Replacements in an antibody Fv modelled against the LexA repressor

This site on the LexA repressor of Maledivibacter halophilus posed a mixed chemical problem: small nonpolar patches lay among lysines, acidic side chains and exposed backbone. A binder had to cover the former while finding partners for the polar groups it took out of water.

Target sequence: MKLNDCHVNLYKAIKEYHTDNGYSPTVRELKDMCNYKSTSTVHGHLKVLEKAGYIEIGKRKSRSIKLL

Starting Fv: VH: EVQLVESGAEVKKPGASVKVSCKASGYDFTTEPAHWVRQAPGQRLEWMGWIIPLIDDTKYSQKFQDRVTITRDTSASTAYMELSSLRSEDTAIYYCARLGLDYEYVGGELNFLYEFYWGQGTLVTVSS VL: QSALTQPASVSGSPGQSITISCTGTSSNIGGSDYVSWFQQHPGKAPKLMLYDVSKRPSGVSSRFSGSKSGNTASLTISGLQAEDEADYYCSSGPGLSKGVFGGGTKLTVL

Predicted starting complex, target first:
Amino acid sequence: MKLNDCHVNLYKAIKEYHTDNGYSPTVRELKDMCNYKSTSTVHGHLKVLEKAGYIEIGKRKSRSIKLL
Amino acid sequence: EVQLVESGAEVKKPGASVKVSCKASGYDFTTEPAHWVRQAPGQRLEWMGWIIPLIDDTKYSQKFQDRVTITRDTSASTAYMELSSLRSEDTAIYYCARLGLDYEYVGGELNFLYEFYWGQGTLVTVSS
Amino acid sequence: QSALTQPASVSGSPGQSITISCTGTSSNIGGSDYVSWFQQHPGKAPKLMLYDVSKRPSGVSSRFSGSKSGNTASLTISGLQAEDEADYYCSSGPGLSKGVFGGGTKLTVL
């Protein structure tokens, strides 16, 4: 499976959230903003984005998505 | 087959600008970042910036942010890097690069396969 | 700029094993599983040899292995061959976007 438009659009949503609020979105906020059915799917997409070098996720912390 | 083909070598005078192209094939150009990395003779690799072509989003290294512009033409699957106000220390080989990332679920866990693809490099020489 | 420290050169004879070190800090090497190694022959673009400390991309020989202990990552080449003579660079972070590279190590095969 390859990185696709859904991953890039999730990254764009994270970036817009940082711009609008000055802090990281939560996984649940991303689920609702991007109309995902589950937070499990958001976690999977965030992991793909991290491996691709778009973001870095802080371990065991809420609001810990850092734009790279 | 993934390929990144860069434009030919350039000779420039101090104060000029250079624009290097990188034509991509064999993958979805729009969803993968195009990176620019340079290497001066005998020096380490130096990241300059990236573009995410689908959303026209760029990020630049702080060292280069005042002089570098990265753009793309999605219909031509081509990224561009323009470096202005050239100095002799800008003499280097300029590479475009792409991360090749594949993933799969194995027993509910993500498993990743990783590769980097590089252009052949573009020598830019800055001399008076 | 804070960079990863590598020896300037290492050498070995055909058939031997050699190890190249890459030393950083707890914030880059020690705290990260995203360590990559690149091989670069003269006049050629870099080639990815290892990622995630110890994983090999498709087509990379099992003679190349990697490990990490504390703030030091290591590349080991076993069964050294003449074509292994090249420059080797480590990097820290996922992808290239963190911009943290080692200074490079010239491997000479004698």
């Amino acid at each position: 499976m390859k990185l696709n438009d859904c991953h890039v659009n999730l990254y764009k949503a994270i970036k817009e959230y940082h711009t609008d609020n000055g802090y990281s979105p939560t996984v649940r906020e991303l689920k609702d903003m991007c109309n995902y059915k589950s937070t499990s799917t958001v976690h999977g997409h965030l992991k793909v984005l991290e491996k691709a070098g778009y973001i870095e996720i802080g371990k065991r912390k809420s609001r810990s998505i850092k734009l790279l | 087959e993934v390929q990144l083909v860069e434009s030919g070598a350039e000779v420039k005078k101090p104060g000029a600008s250079v624009k290097v192209s990188c034509k991509a094939s064999g993958y979805d150009f729009t969803t993968e970042p195009a990176h620019w990395v340079r290497q001066a003779p005998g020096q380490r690799l130096e990241w300059m910036g990236w573009i995410i072509p689908l959303i026209d989003d760029t990020k630049y290294s702080q060292k280069f942010q005042d002089r570098v512009t990265i753009t793309r033409d999605t219909s031509a699957s081509t990224a561009y890097m323009e470096l202005s106000s050239l100095r002799s220390e800008d003499t280097a080989i300029y590479y475009c690069a792409r991360l090749g990332l594949d993933y799969e679920y194995v027993g509910g866990e993500l498993n990743f396969l990783y590769e980097f693809y590089w252009g052949q490099g573009t020598l830019v020489t800055v001399s008076s | 700029q804070s960079a990863l420290t590598q020896p300037a050169s290492v050498s070995g004879s055909p058939g031997q094993s050699i190890t190249i070190s890459c030393t950083g800090t707890s914030s880059n090497i020690g705290g990260s599983d995203y360590v990559s190694w690149f091989q670069q022959h003269p006049g050629k673009a870099p080639k990815l040899m290892l990622y995630d400390v110890s994983k090999r991309p498709s087509g990379v020989s099992s003679r190349f292995s990697g490990s990490k202990s504390g703030n030091t990552a290591s590349l080991t080449i076993s069964g050294l061959q003449a074509e292994d003579e090249a420059d080797y660079y480590c990097s820290s972070g996922p992808g290239l976007s963190k911009g943290v590279f080692g200074g490079g190590t010239k491997l000479t095969v004698l």

All structures and all effects of sequence changes were computational predictions, not measurements. Numbering is sequential along each chain; H: and L: mark the binder's heavy and light chains, and unprefixed residues belong to the target.

Initially, CDR-H1 and CDR-H2 covered Tyr54 and the helix bearing Asp5, Val8 and Tyr11. CDR-H3 spanned the target's N-terminus and the helix from Gly44 to Ala52, while the light chain met Glu50, Lys51, Gly53 and Glu56. Each trial was made on, and compared with, the working design, meaning the best so far.

Trial 1. Here H:p.Thr31Val + H:p.Pro33Lys + H:p.Asp57Glu was examined, and predicted binding was enhanced. H:Val31 kept the threonine's contacts. H:Lys33, with hydrogen-bond donors that proline lacks, added bonds to the Gly53 backbone and to Tyr54. The longer H:Glu57 kept the Lys15 salt bridge and also hydrogen-bonded to Tyr11. These gains plausibly outweighed losses elsewhere, including the bond from L:Tyr34 to Glu50. All three replacements entered the working design.

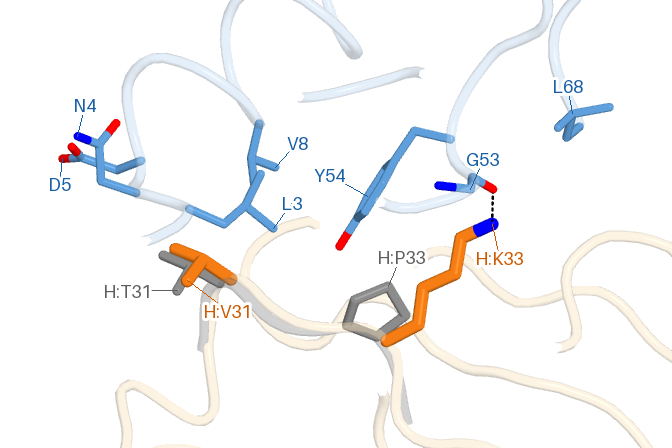
H:p.Thr31Val and H:p.Pro33Lys beside Asp5, Val8, Gly53 and Tyr54, with old side chains gray, new ones orange and target residues blue. Dashes in these pictures mark polar contacts in a single prediction; a bond that most other predictions lack is treated as absent in the text.

Trial 2. Relative to the working design, H:p.Glu32Met + H:p.Leu54Phe + H:p.Glu57Arg + H:p.Tyr103Asp made the predicted interaction far weaker. The variant could not be placed reliably, so only the old contacts offered clues. Arginine would have set a positive charge near Lys15, and aspartate removed a ring that had rested against Met1, Lys2, His7 and Val48.

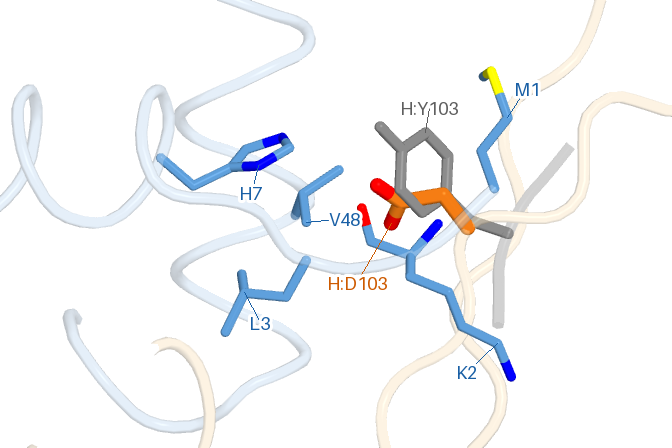
H:p.Tyr103Asp overlaid on the earlier pose, near Met1, Lys2, His7 and Val48.

Trial 3. Given H:p.Glu57Tyr + H:p.Tyr103Val + H:p.Phe112Gln + L:p.Lys98Tyr, the binder was expected to bind far worse. Its position on the target was uncertain. The set removed the charges that had paired with Lys15 and Glu56, along with two aromatic rings touching Val48, and either kind of loss could have mattered.

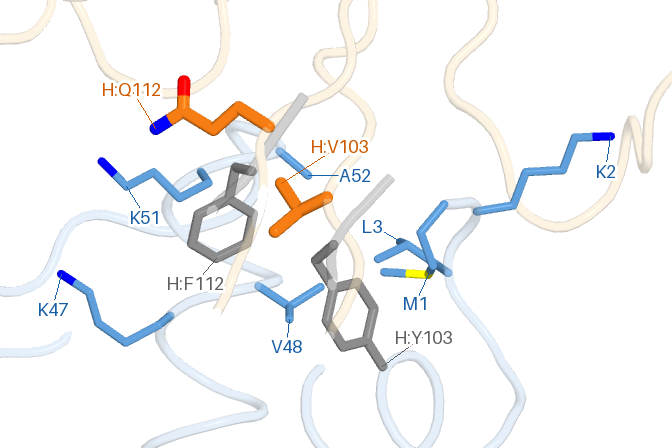
H:p.Tyr103Val and H:p.Phe112Gln with Met1, Lys47, Val48 and Lys51.

Trial 4. In the presence of H:p.Trp50Leu + H:p.Tyr103Met + H:p.Phe112Gln + H:p.Tyr114Asn, modelled binding appeared greatly diminished. No trustworthy complex emerged. H:Trp50 had only grazed the target, whereas H:Tyr103 had covered the N-terminus, H:Phe112 had lain across Lys47, Val48 and Lys51, and H:Tyr114 had bonded to the Lys51 backbone. Stripping these rings from CDR-H3 seemed the likelier cause.

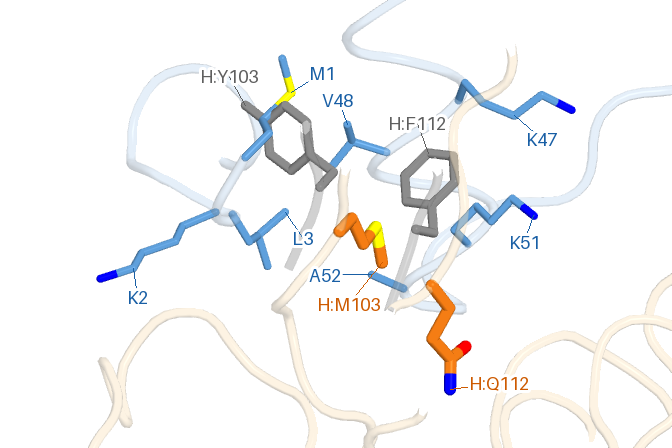
H:p.Tyr103Met and H:p.Phe112Gln with Met1, Lys2, Val48 and Lys51.

Trial 5. The set H:p.Lys59Val + H:p.Leu110Met + L:p.Tyr34Pro + L:p.Pro94Leu was examined, and predicted binding fell sharply. The new contacts could not be established. Previously H:Leu110 had sat against Gly44 and Lys47, L:Tyr34 against Lys51, and L:Pro94 against Lys51 and Gly53. Because proline restricts the backbone, adding one and removing another may have reshaped both light-chain loops.

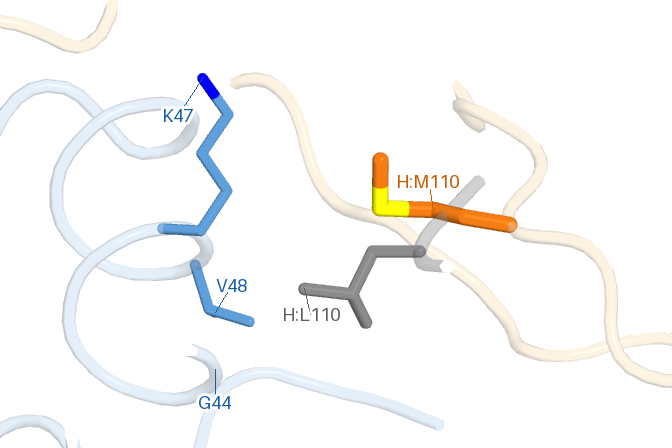
H:p.Leu110Met overlaid on the earlier pose, near Gly44, Lys47 and Val48.

Trial 6. Compared with the working design, H:p.Val31Thr + H:p.Glu32Ser + H:p.Lys33Pro made the computed interaction far weaker. H:Thr31 gained a hydrogen bond to the Leu3 backbone, and H:Ser32 remained marginal. H:Pro33 still touched Tyr54 but gave up the lysine's bonds to Gly53 and Tyr54, while H:Tyr114 lost its bond to Lys51. Together with trial 1, this suggested a role for H:Lys33, without isolating it.

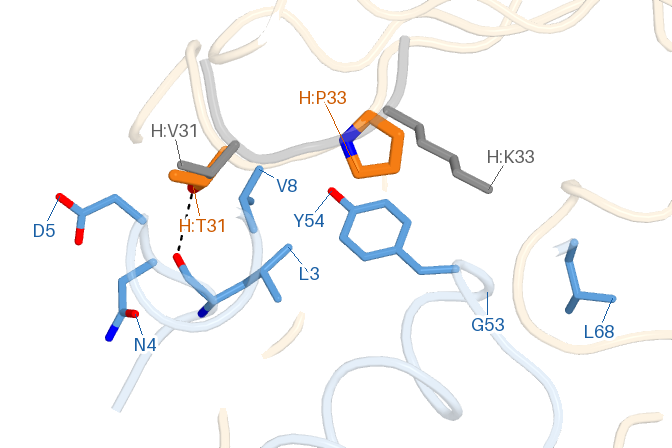
H:p.Val31Thr and H:p.Lys33Pro beside Leu3, Gly53 and Tyr54.

Trial 7. With H:p.Tyr103Phe + L:p.Asp33Gly + L:p.Ser97Thr, the binder was predicted to bind far worse. It shifted on the target, none of the new residues held a steady contact, and H:Asp102 lost its salt bridge to Lys2. The old contacts did not readily explain this: H:Tyr103 had bonded to Met1 through its backbone, which phenylalanine shares, and L:Asp33 had made no lasting contact.

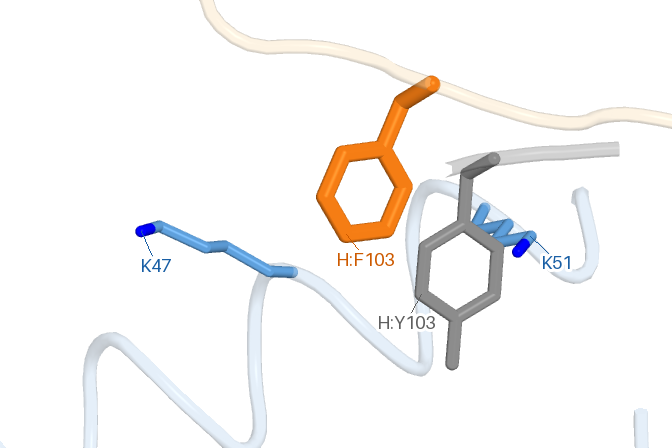
H:p.Tyr103Phe near Lys47 and Lys51, with the old binder overlaid on the new pose.

Trial 8. With H:p.Phe112Gln + H:p.Tyr114Asp + L:p.Tyr34Leu present, predicted binding appeared much diminished. No dependable arrangement was found. All three original rings had touched Lys51. Aromatic faces suit the long hydrocarbon stem of lysine, and offering it an aspartate perhaps could not compensate for removing them together.

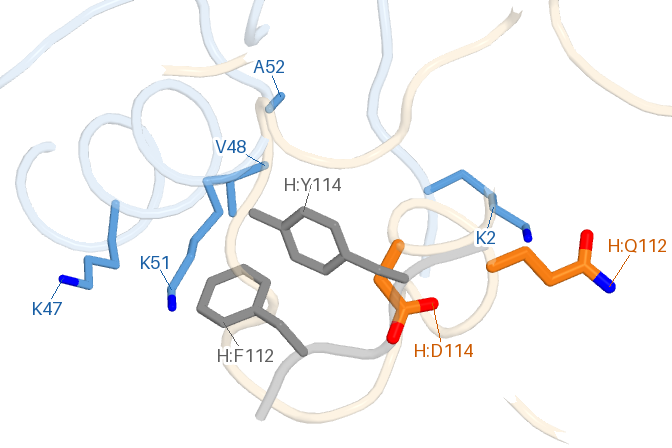
H:p.Phe112Gln and H:p.Tyr114Asp overlaid on the earlier pose, near Lys47, Val48 and Lys51.

Trial 9. Here H:p.Ile52Trp + H:p.Ile55Phe + L:p.Ser97Leu was tested, and computed binding was greatly diminished. H:Trp52 still met Tyr11 and Tyr54, H:Phe55 traded Val8 for Lys12, and L:Leu97 left Gly53. Despite new contacts with Leu68 and Glu50, H:Val31 lost Asn4 and Asp5, and H:Lys33 lost its Gly53 bond. The larger rings may have pushed neighbouring CDR-H1 out of place.

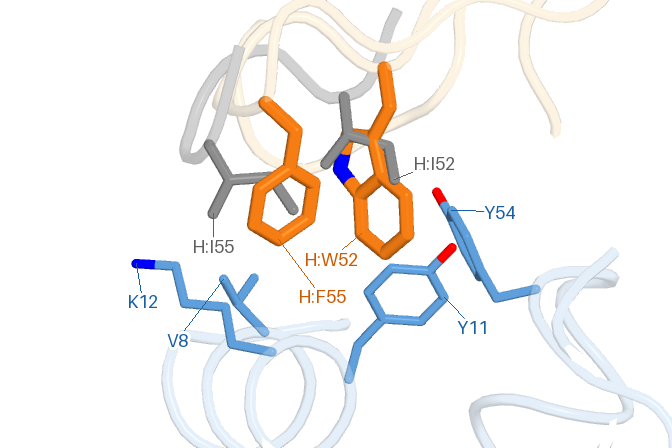
H:p.Ile52Trp and H:p.Ile55Phe beside Val8, Tyr11, Lys12 and Tyr54.

Trial 10. Against the working design, H:p.Trp50Val + H:p.Tyr103Met + H:p.Leu110His + L:p.Pro94His made the predicted interaction far weaker. The modelled placement was unreliable. Besides removing the H:Tyr103 ring, the set put polar histidines where leucine and proline had approached Gly44 and Gly53, possibly spoiling the close fit that glycine allows.

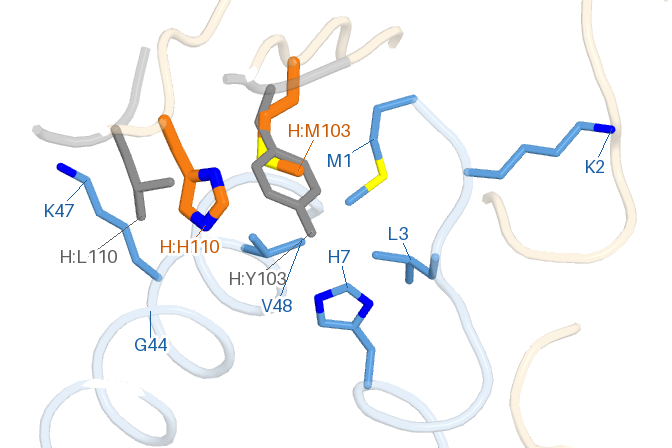
H:p.Tyr103Met and H:p.Leu110His with Met1, His7, Gly44 and Lys47.

Trial 11. Given H:p.Lys33Tyr + H:p.Tyr103Lys + L:p.Tyr34Trp, the binder was expected to bind much worse. No convincing geometry resulted. H:Lys103 would have brought like charge toward Lys2, H:Tyr33 replaced the side chain bonded to Gly53, and L:Trp34 added bulk beside Lys51. Any of these could have contributed.

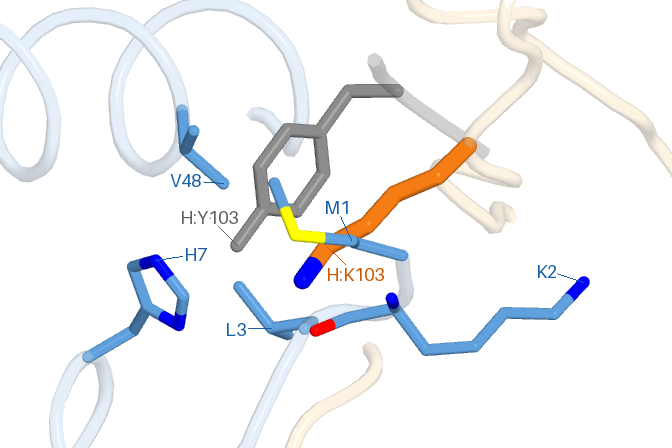
H:p.Tyr103Lys overlaid on the earlier pose, near Met1, Lys2 and His7.

Trial 12. In the presence of H:p.Lys33Met + H:p.Tyr103Ser + L:p.Tyr34His, modelled binding appeared greatly diminished. The binder moved: H:Met33 now met Lys15 and Thr19, L:His34 met Asn21, and H:Ser103 merely brushed Lys66 and Leu67. Changing the partners of Gly53, Met1 and Lys51 at once probably left too little to hold the original arrangement.

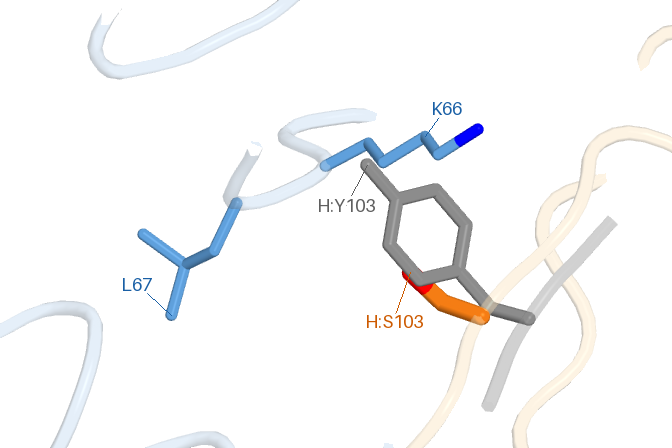
H:p.Tyr103Ser near Lys66 and Leu67, with the old binder overlaid on the new pose.

Trial 13. The set H:p.Val31Asn + L:p.Ser97Thr + L:p.Lys98Asn was examined, and predicted binding was diminished. H:Asn31 added a hydrogen bond to Asp5, and L:Thr97 added one to the Gly53 backbone. However, L:Asn98 gave up the Glu56 salt bridge, and like charges drew together, H:Asp28 with Asp5 and H:Arg98 with Lys2. The new bonds apparently did not repay the poorer charge pairing.

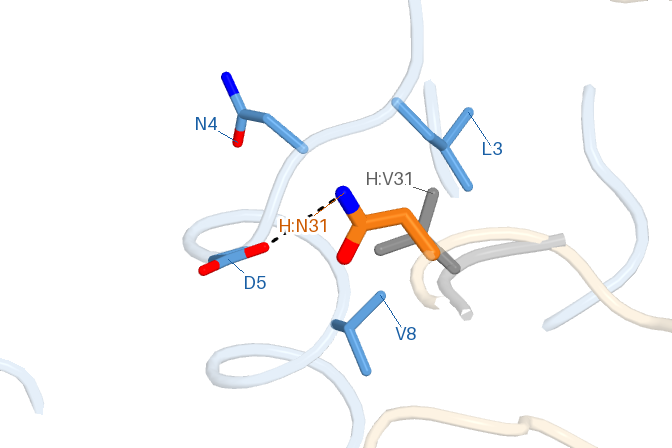
H:p.Val31Asn beside Leu3, Asn4, Asp5 and Val8.

Trial 14. Relative to the working design, H:p.Thr30Lys + H:p.Leu113Asp + H:p.Tyr114Gly + H:p.Glu115Asp made the predicted interaction stronger. H:Lys30 formed a salt bridge with Asp5 from a previously idle position, possibly offsetting the nearby H:Asp28. H:Gly114 surrendered the tyrosine's contacts with Lys51, and neither new aspartate engaged the target. Elsewhere, H:Val31 reached Leu3 and L:Tyr34 regained its Glu50 bond. The salt bridge was a plausible contributor, though not isolated. All four replacements were carried forward.

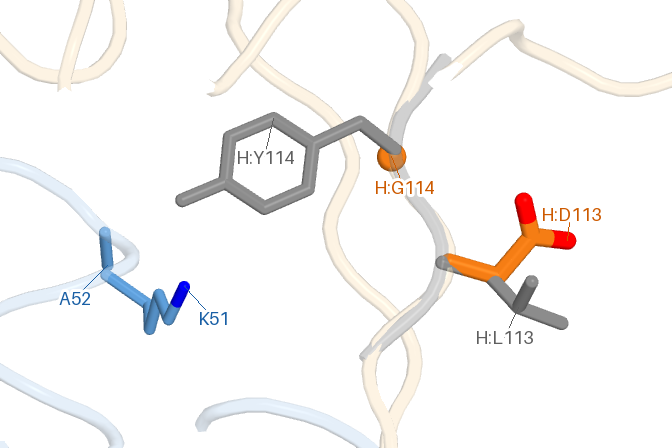
H:p.Tyr114Gly and H:p.Leu113Asp with Lys51 and Ala52.

Trial 15. With H:p.Lys30Arg + H:p.Val31Thr + H:p.Leu101Phe + L:p.Tyr34Phe, the binder was predicted to bind far worse. H:Arg30 preserved the salt bridge, and H:Phe101 added contact with Val48. H:Thr31 bonded to the Leu3 backbone but left Asp5, while L:Phe34, lacking a hydroxyl, lost the Glu50 bond. These modest changes did not fully explain so large a decline.

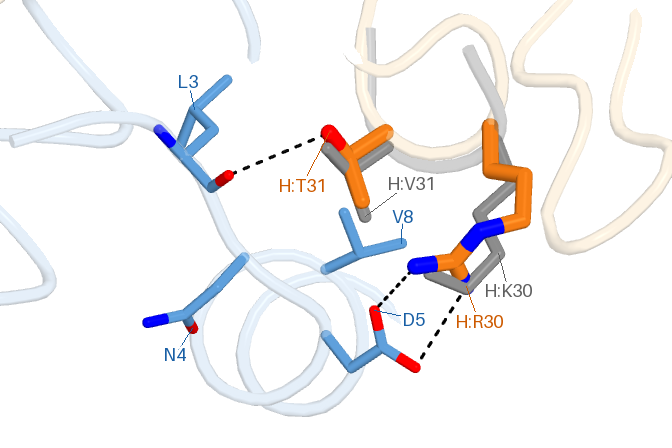
H:p.Val31Thr and H:p.Lys30Arg beside Leu3, Asn4, Asp5 and Val8.

Trial 16. With H:p.Val31Gly + H:p.Glu32Ala + H:p.Lys33Ile + H:p.Leu101Phe present, computed binding appeared greatly diminished. H:Gly31 retained only its backbone bond to Tyr54, H:Ile33 touched Gly53 and Tyr54 without hydrogen bonding, and the salt bridge from H:Lys30 to Asp5 disappeared. H:Phe101 gained Met1 and Val48, which seemingly could not make up for a loosened CDR-H1.

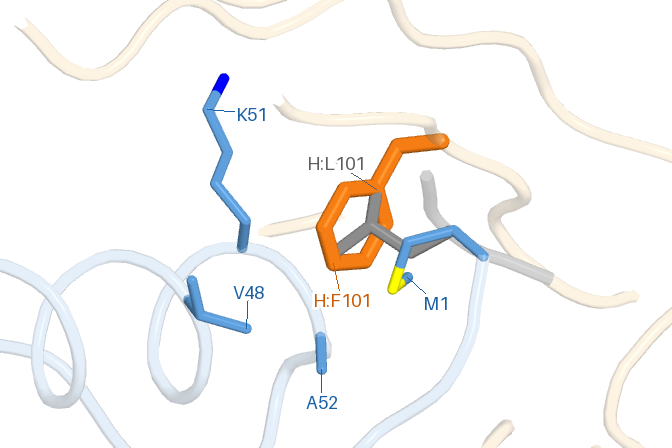
H:p.Leu101Phe beside Met1, Val48, Lys51 and Ala52.

The best design overall came from trial 14 and included the replacements of trial 1. It was predicted to bind far better than the starting Fv, with a confidently modelled interface.

Final Fv: VH: EVQLVESGAEVKKPGASVKVSCKASGYDFKVEKAHWVRQAPGQRLEWMGWIIPLIDETKYSQKFQDRVTITRDTSASTAYMELSSLRSEDTAIYYCARLGLDYEYVGGELNFDGDFYWGQGTLVTVSS VL: QSALTQPASVSGSPGQSITISCTGTSSNIGGSDYVSWFQQHPGKAPKLMLYDVSKRPSGVSSRFSGSKSGNTASLTISGLQAEDEADYYCSSGPGLSKGVFGGGTKLTVL

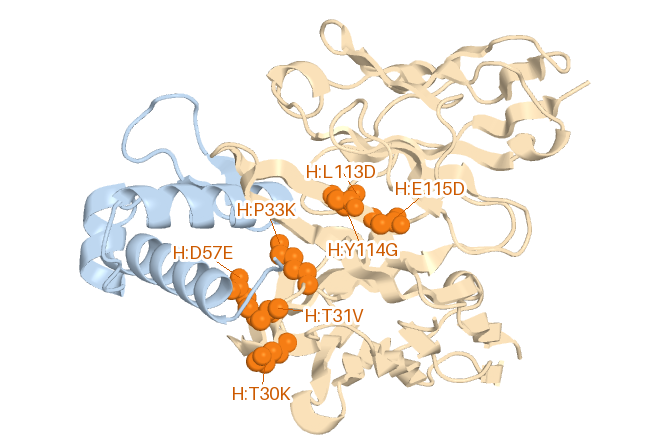
The final complex, with the target pale blue, the binder pale orange and side chains that differ from the start as orange spheres.

For this target, the predictions favored a nonpolar core edged by complementary charges. Aliphatic side chains at H:31, H:52, H:54 and H:55 covered the surface around Val8 and Tyr11. H:Tyr103 lay over the N-terminus, while H:Phe112 and leucines at H:99, H:101 and H:110 lined the helix from Gly44 to Ala52. Around them, H:Lys30 paired with Asp5, H:Glu57 with Lys15, H:Asp102 with Lys2, L:Asp52 with Lys51 and L:Lys98 with Glu56. Hydrogen-bond donors at H:33 and L:34 served the Gly53 backbone and Glu50.

The predictions disfavored sets that replaced H:Lys33, H:Tyr103, H:Phe112 or L:Tyr34, enlarged the aliphatic contacts into rings, or removed salt bridges, whereas H:Tyr114 could be given up alongside other changes. Since every trial combined replacements, these preferences for individual positions remained inferences.